# Minibinder substitutions against a ribonucleotide reductase small component

The starting design was a 64-residue minibinder that laid two helices and their connecting loop against the small component of a bacterial class III anaerobic ribonucleotide reductase.

Target sequence: MAILRYSEYDIVLQEVPNEISLCFTITGCPLACEGCHSEHIWNPNFGQPLTLSLLEKLIEKYEGTISCVLFMGGEWDIDELLKFIAIAKEKNLKTALYTGLNIKQVARKYPQLLERLDYIKTGKWIPSLGGLDSKITNQHLLEIKTGKILNHFFWKE

Starting binder: NEKKRRELEEQLKMTKKLYREVERLIYKMRKIEGYPPDSPQVVVLLNIARMLVKEIRKLEKELQ

Predicted structure:
């Protein structure tokens, strides 16, 4: 049985605009992203097991404080990720995923994510194009229910 | 009516400004001063941020 692992969790406010997110940094991403400097992101043996019990405990700890659960990675074990998403939804929290896959790959490989997530950030890291704060990026933060692209929240005026 | 709309827009603007200030303080405590996310001081600020986000959403709905 595969177990998703995470290197850290935190409460973050910027990664999903207007959400206060319990964020897990999932280890073991199979995508070899150019510019990835940290072994814990791509090493599947690094980090701690992410369990249903741990997720429930953290949601309870921050009850009334958080509005969203954000997974940075994890779709490569879709069956486990969907269980975590279901728990967050049961607790009336929004759900979000950061993935290196583009939207066509998500729709083809993991259509369940588009049915069940509230937000998804797609696009592999390409250093010359930058991240969500870049107007030329290949990355998009999508509010799935509305189809709106939310990248403008990351731009400086 | 127009007066009510302007009052809501100003309230929204001020609420967003407050949210950004609270967010900045949380970042400082978490990432610069090293407070854990479950420390009482951080949790108080997180709860304030949560309340401000709820107010922002309420105001945005009233303005739509």

Helix 1 covered target Leu13 and Gln14 and formed salt bridges with Asp10. The loop met target Lys61 and Tyr62, while helix 2 ran across target Ile11, Thr65 and the stretch from Asn18 to Ile20. All structures and all gains, losses and ties described here were computed, not measured.

## Variant 1: E23D, R57K

Binder Glu23 touched target Leu13 and hydrogen-bonded to Gln14; binder Arg57 engaged target Asn18 and Glu19 but lay near positively charged Lys94. The variant scored far above the start and became the parent sequence. Both shorter side chains kept their partners, and binder Tyr19 gained a hydrogen bond to target Leu13's backbone. Less repulsion from Lys94 may have helped, though neither substitution was tested alone.

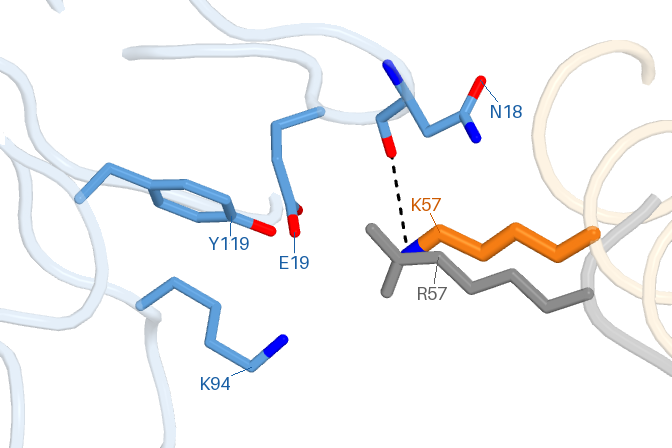
R57K, with the old side chain gray, the new orange, and target Asn18, Glu19 and Lys94 blue. These views use one predicted model apiece and draw its polar contacts as dashes; only those that persist from model to model count as bonds in the text.

## Variant 2: R50F, E60M

Binder Arg50 rested on target Ile20 and Thr65, and binder Glu60 hydrogen-bonded to target Asn18. The variant scored about level with the parent, which was retained. Phenylalanine added target Gly64 to the same footprint, perhaps offsetting the hydrogen bond lost with methionine.

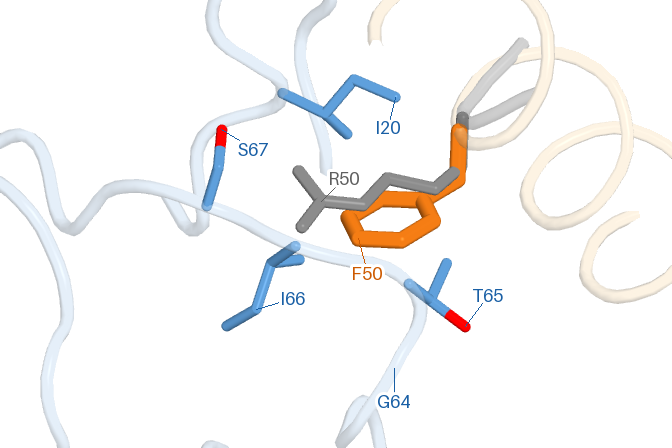
R50F beside target Ile20, Gly64 and Thr65.

## Variant 3: R30D, K31V, A49V, I56S

Binder Arg30 and Lys31 formed salt bridges with target Asp10, the lysine also with Glu8. Binder Ala49 touched target Leu13, and binder Ile56 grazed target Asn18. The variant came out far behind in the prediction, with no reliable placement. Trading two positive charges for a negative one beside an acidic strand was a plausible cause.

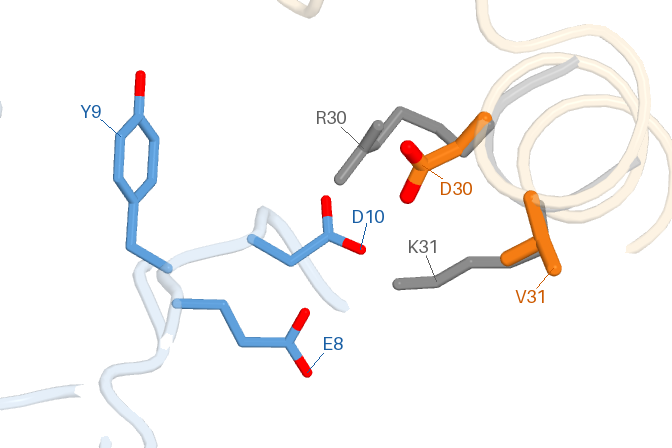
R30D and K31V overlaid on the parent's pose, near target Glu8 and Asp10.

## Variant 4: Y19L, K31H

Binder Tyr19 lay against target Leu13 and bonded to its backbone, while binder Lys31 bridged target Glu8 and Asp10. This was expected to be a weaker binder. Both replacements made only marginal contact, probably because leucine lacks tyrosine's hydroxyl and histidine is short and mostly uncharged.

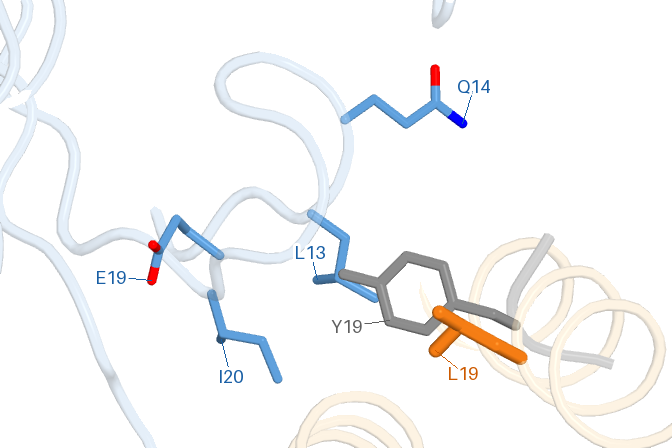
Y19L near target Leu13 and Gln14.

## Variant 5: I26V, K31Y

Binder Ile26 leaned on target Leu13, and binder Lys31 served both target acids. The variant scored below the parent. Valine scarcely reached Leu13, and tyrosine offered only a hydrogen bond to target Asp10, suggesting losses in both packing and charge pairing.

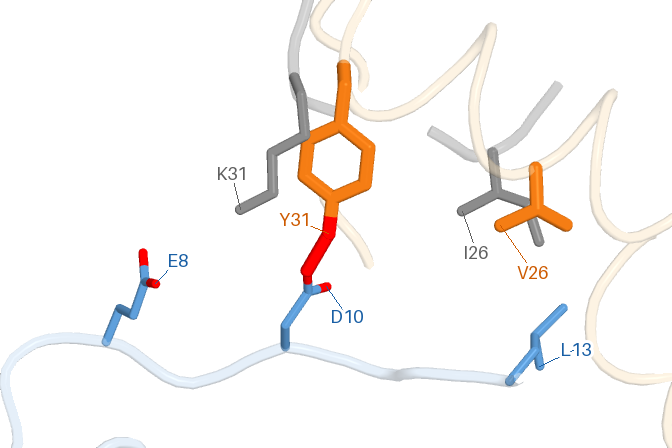
K31Y and I26V with target Glu8, Asp10 and Leu13.

## Variant 6: I26T, R30P, D38T, R50E

Binder Ile26, Arg30 and Asp38 met target Leu13, Asp10 and Lys61/Tyr62, respectively; binder Arg50 covered target Ile20 and Thr65. The variant scored far below the parent and could not be placed with confidence. Proline may have disrupted helix 1, compounding the removal of salt-bridging side chains.

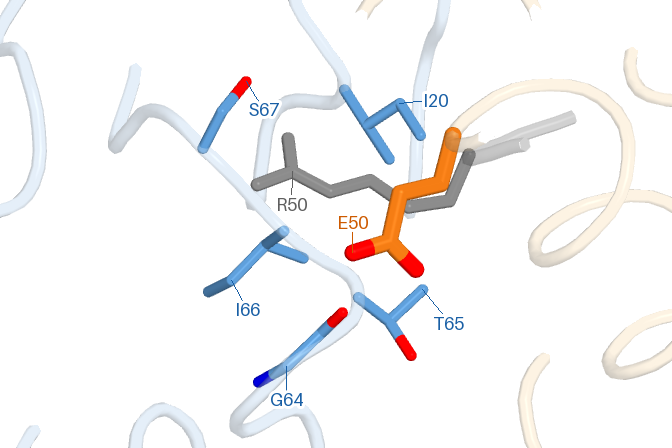
R50E near target Ile20 and Thr65.

## Variant 7: M14A, R20D, V53L, E60M

Binder Met14 had no stable contact, and binder Arg20 grazed target Gln14. Binder Val53 touched target Asn18 and Ile20, while binder Glu60 hydrogen-bonded to that asparagine. The variant came out ahead in the prediction and became the parent sequence. Binder Asp20 hydrogen-bonded to Gln14, and the longer Leu53 also reached target Glu19. Either could explain the gain, but the four substitutions came together.

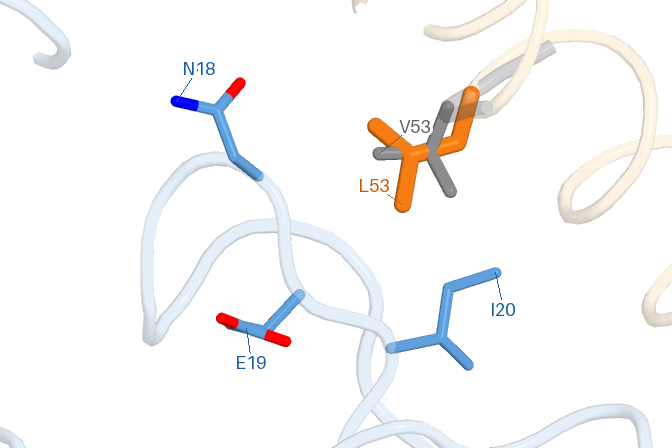
V53L against target Asn18, Glu19 and Ile20.

## Variant 8: P37M, D38W, R50S, L53T

Binder Pro37 touched target Tyr9, binder Asp38 paired with target Lys61, and binder Arg50 and Leu53 shared target Ile20. The result was expected to be a much weaker binder. Methionine reached more of the target, but tryptophan lost the salt bridge and both helix 2 replacements covered less, which may have mattered more.

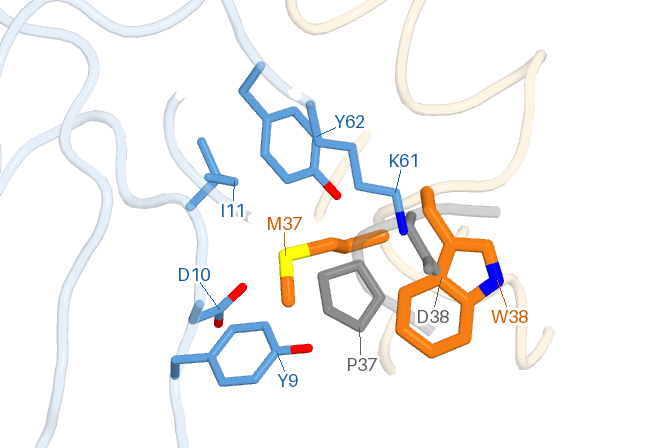
P37M and D38W with target Tyr9, Ile11, Lys61 and Tyr62.

## Variant 9: Y19F, D23I, L53S, M60N

Binder Tyr19 and Asp23 hydrogen-bonded to target Leu13 and Gln14, respectively. Binder Leu53 spanned target Asn18 to Ile20, a stretch that binder Met60 only brushed. The variant fell far behind, without a dependable pose. Removing two hydrogen-bonding groups and a hydrophobic side chain probably contributed.

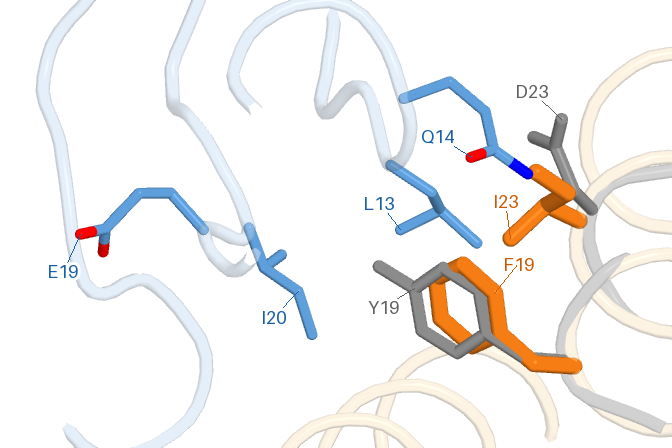
D23I and Y19F overlaid on the parent's pose, near target Leu13 and Gln14.

## Variant 10: R30K, R50F

Binder Arg30 paired with target Asp10, and binder Arg50 lay across target Ile20 and Thr65. The variant scored far below the parent. Binder Lys30 kept the salt bridge, but neighbouring Lys31 lost both of its own. Phenylalanine sat as in variant 2, where it was tolerated, so R30K was the likelier cause despite conserving charge.

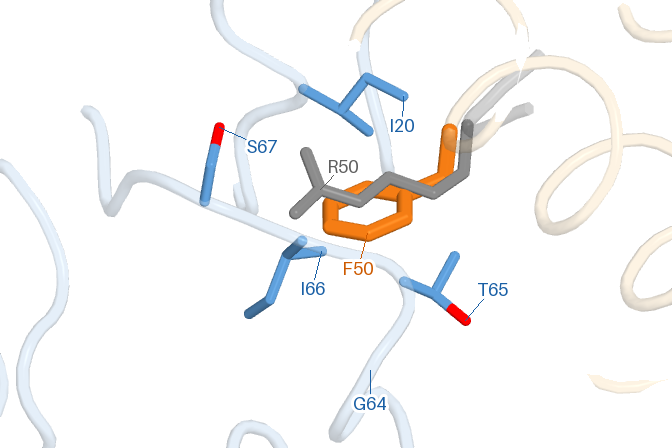
R50F with target Ile20, Gly64 and Thr65.

## Variant 11: P37V, D38L

Binder Pro37 and Asp38 made backbone hydrogen bonds with target Tyr62 and contacted target Tyr9 and Lys61, respectively. The variant came out far behind in the prediction. Both replacements touched Tyr62, but the hydrogen bonds and the Lys61 salt bridge vanished. Nonpolar contact apparently could not replace them, and losing proline may have loosened the loop.

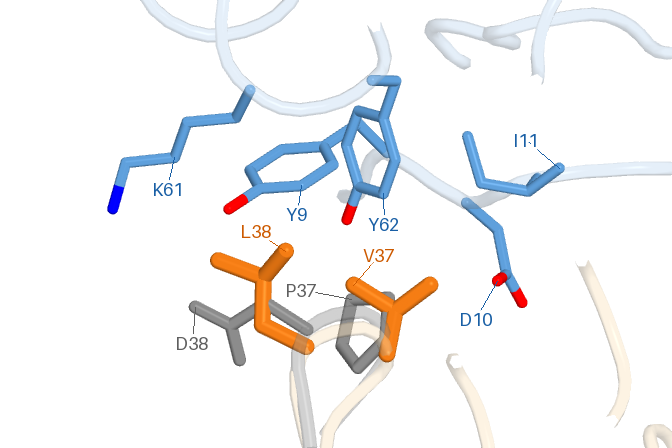
P37V and D38L near target Ile11, Lys61 and Tyr62.

## Variant 12: R30P, P37A, N47D, R50Q

Binder Arg30 paired with target Asp10, binder Pro37 met target Tyr9 and Tyr62, and binder Asn47 and Arg50 shared target Thr65. This was expected to be a far weaker binder. Binder positions 30 and 37 disengaged and Lys31 lost its salt bridges, consistent with proline distorting the helix. Aspartate only skimmed Thr65, while glutamine bonded to target Gly64's backbone.

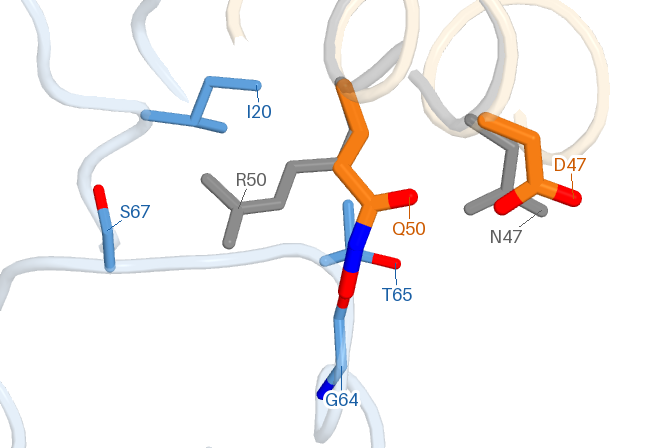
R50Q and N47D beside target Gly64 and Thr65.

## Variant 13: E9R, R50F

Binder Glu9 had no lasting contact, while binder Arg50 touched target Ile20 and Thr65. The prediction was essentially unchanged, and the parent stayed. The new arginine remained off the interface, and phenylalanine lay on target Gly64 and Thr65, suggesting that this patch did not require a positive charge.

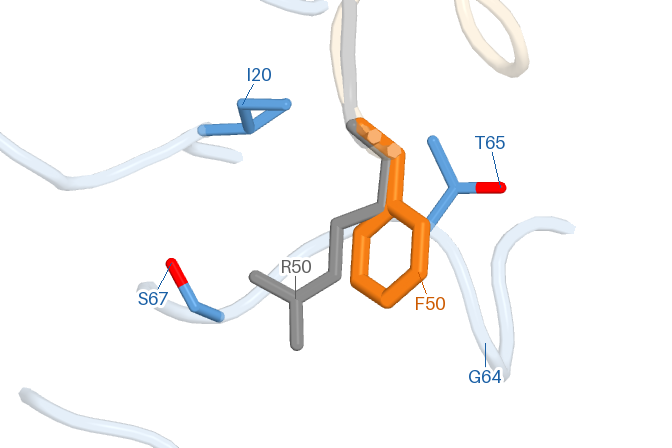
R50F near target Gly64 and Thr65.

## Variant 14: D20R, D23E, L53V, K57R

These substitutions restored four starting residues. Binder Asp20 and Asp23 had hydrogen-bonded to target Gln14, while binder Leu53 and Lys57 met the target's Asn18 loop. The variant scored far below the parent. Binder Arg20 lost Gln14, valine covered only Asn18, and binder Arg57 paired with target Glu19 but again approached Lys94. The changes in reach probably mattered, though their shares remained unresolved.

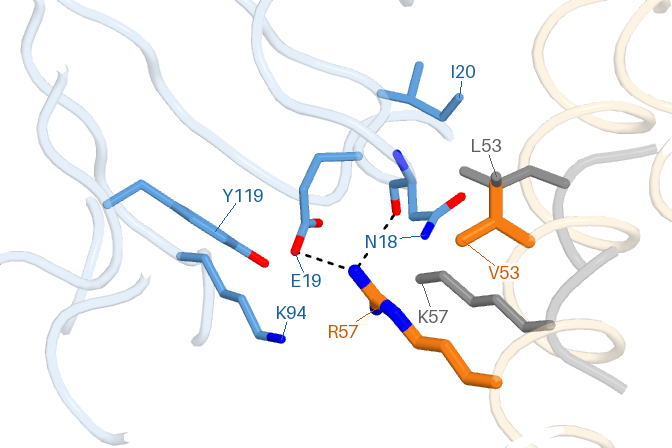
K57R and L53V with target Asn18, Glu19, Ile20 and Lys94.

## Variant 15: V43M, R50F

Binder Val43 had no consistent partner, and binder Arg50 rested on target Ile20 and Thr65. The variant roughly tied with the parent and was not adopted. Methionine reached target Tyr62 and phenylalanine added target Gly64, but binder Asn47 lost its hydrogen bond to Thr65, possibly cancelling the extra packing.

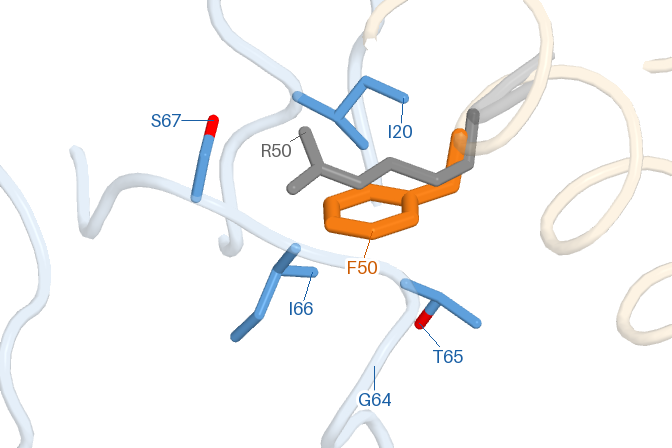
R50F against target Ile20, Gly64 and Thr65.

## Variant 16: D20N, N47D, L53M, M60A

Binder Asp20 and Asn47 hydrogen-bonded to target Gln14 and Thr65, respectively; binder Leu53 covered the target's Asn18 loop, which binder Met60 grazed. The variant scored about level, leaving the parent in place. Asparagine preserved the Gln14 bond, while the other three positions gave up contacts, suggesting some tolerance along helix 2.

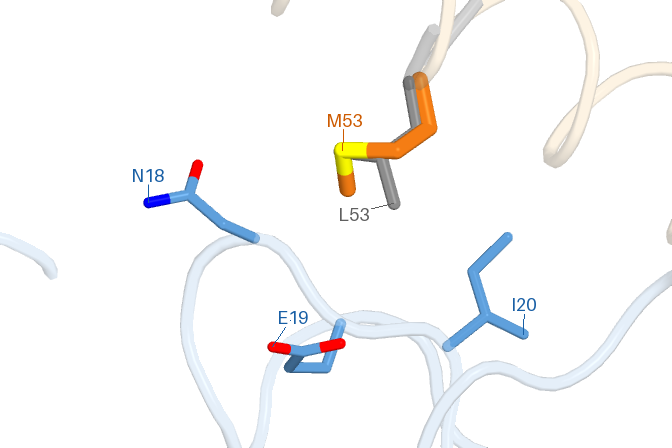
L53M beside target Asn18, Glu19 and Ile20.

## Variant 17: Y19L, D23N

Binder Tyr19 and Asp23 both lay against target Leu13, hydrogen-bonding to its backbone and to target Gln14, respectively. The variant was expected to be a much weaker binder. Leucine lost contact, asparagine hardly reached Leu13, and binder Asp20 also released Gln14. These neighbouring interactions may have depended on one another.

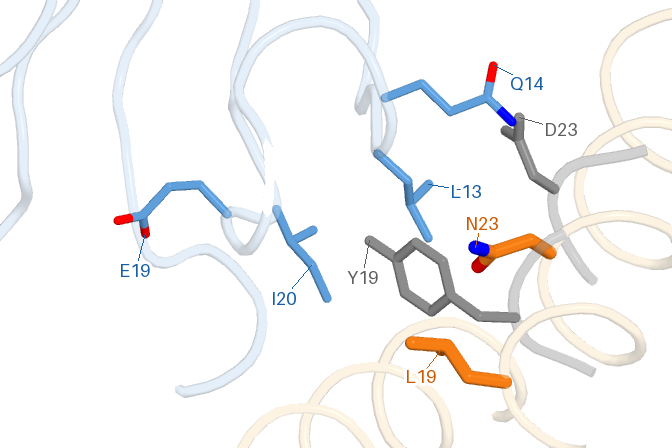
D23N and Y19L near target Leu13 and Gln14.

## Variant 18: D38A, L46F, A49S, L53E

Binder Asp38 paired with target Lys61, while binder Leu46, Ala49 and Leu53 covered a surface including target Ile11, Leu13 and Ile20. The variant came out far behind in the prediction. It sat differently, with none of the four positions in stable contact. Added bulk and polarity on helix 2's nonpolar face may have displaced it.

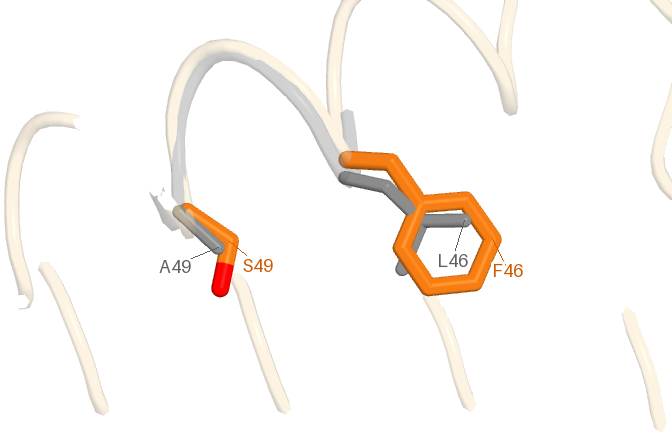
L46F and A49S, with the parent overlaid on the new pose and no target residue near enough to draw.

## The best design and what the predictions favored

Variant 7 was best overall and was expected to be a much stronger binder than the start. It carried E23D and R57K together with M14A, R20D, V53L and E60M.

Final binder: NEKKRRELEEQLKATKKLYDEVDRLIYKMRKIEGYPPDSPQVVVLLNIARMLLKEIKKLMKELQ

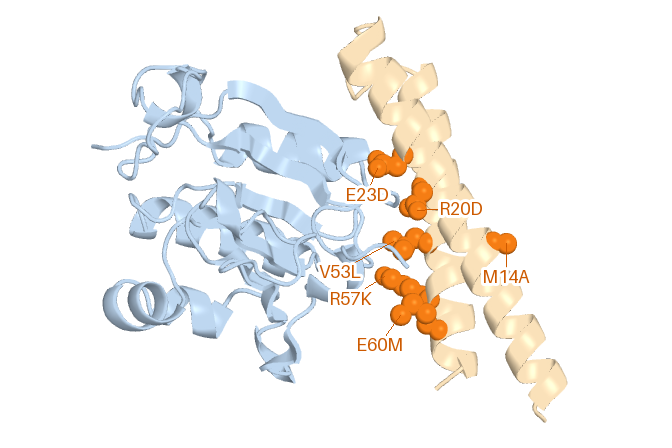
The final complex, with the target pale blue, the binder pale orange and side chains changed from the start as orange spheres.

On binder helix 1, the predictions favored Tyr19 and Ile26 around target Leu13, short hydrogen-bonding side chains (Asp20, Asp23) facing target Gln14, and positive Arg30 and Lys31 opposite the target's Glu8/Asp10 patch. In the binder loop, they favored rigid Pro37 and acidic Asp38 against target Tyr9, Lys61 and Tyr62. On helix 2, they favored nonpolar Leu46, Ala49 and Leu53, with Lys57 beside target Asn18.

Binder positions 47 and 60 appeared more forgiving, and position 50 usually accepted phenylalanine without gain. Although substitutions were always tested in groups, the predictions argued against proline in helix 1, removing salt bridges or Tyr19's hydroxyl, and trading the loop's polar contacts for hydrophobic bulk.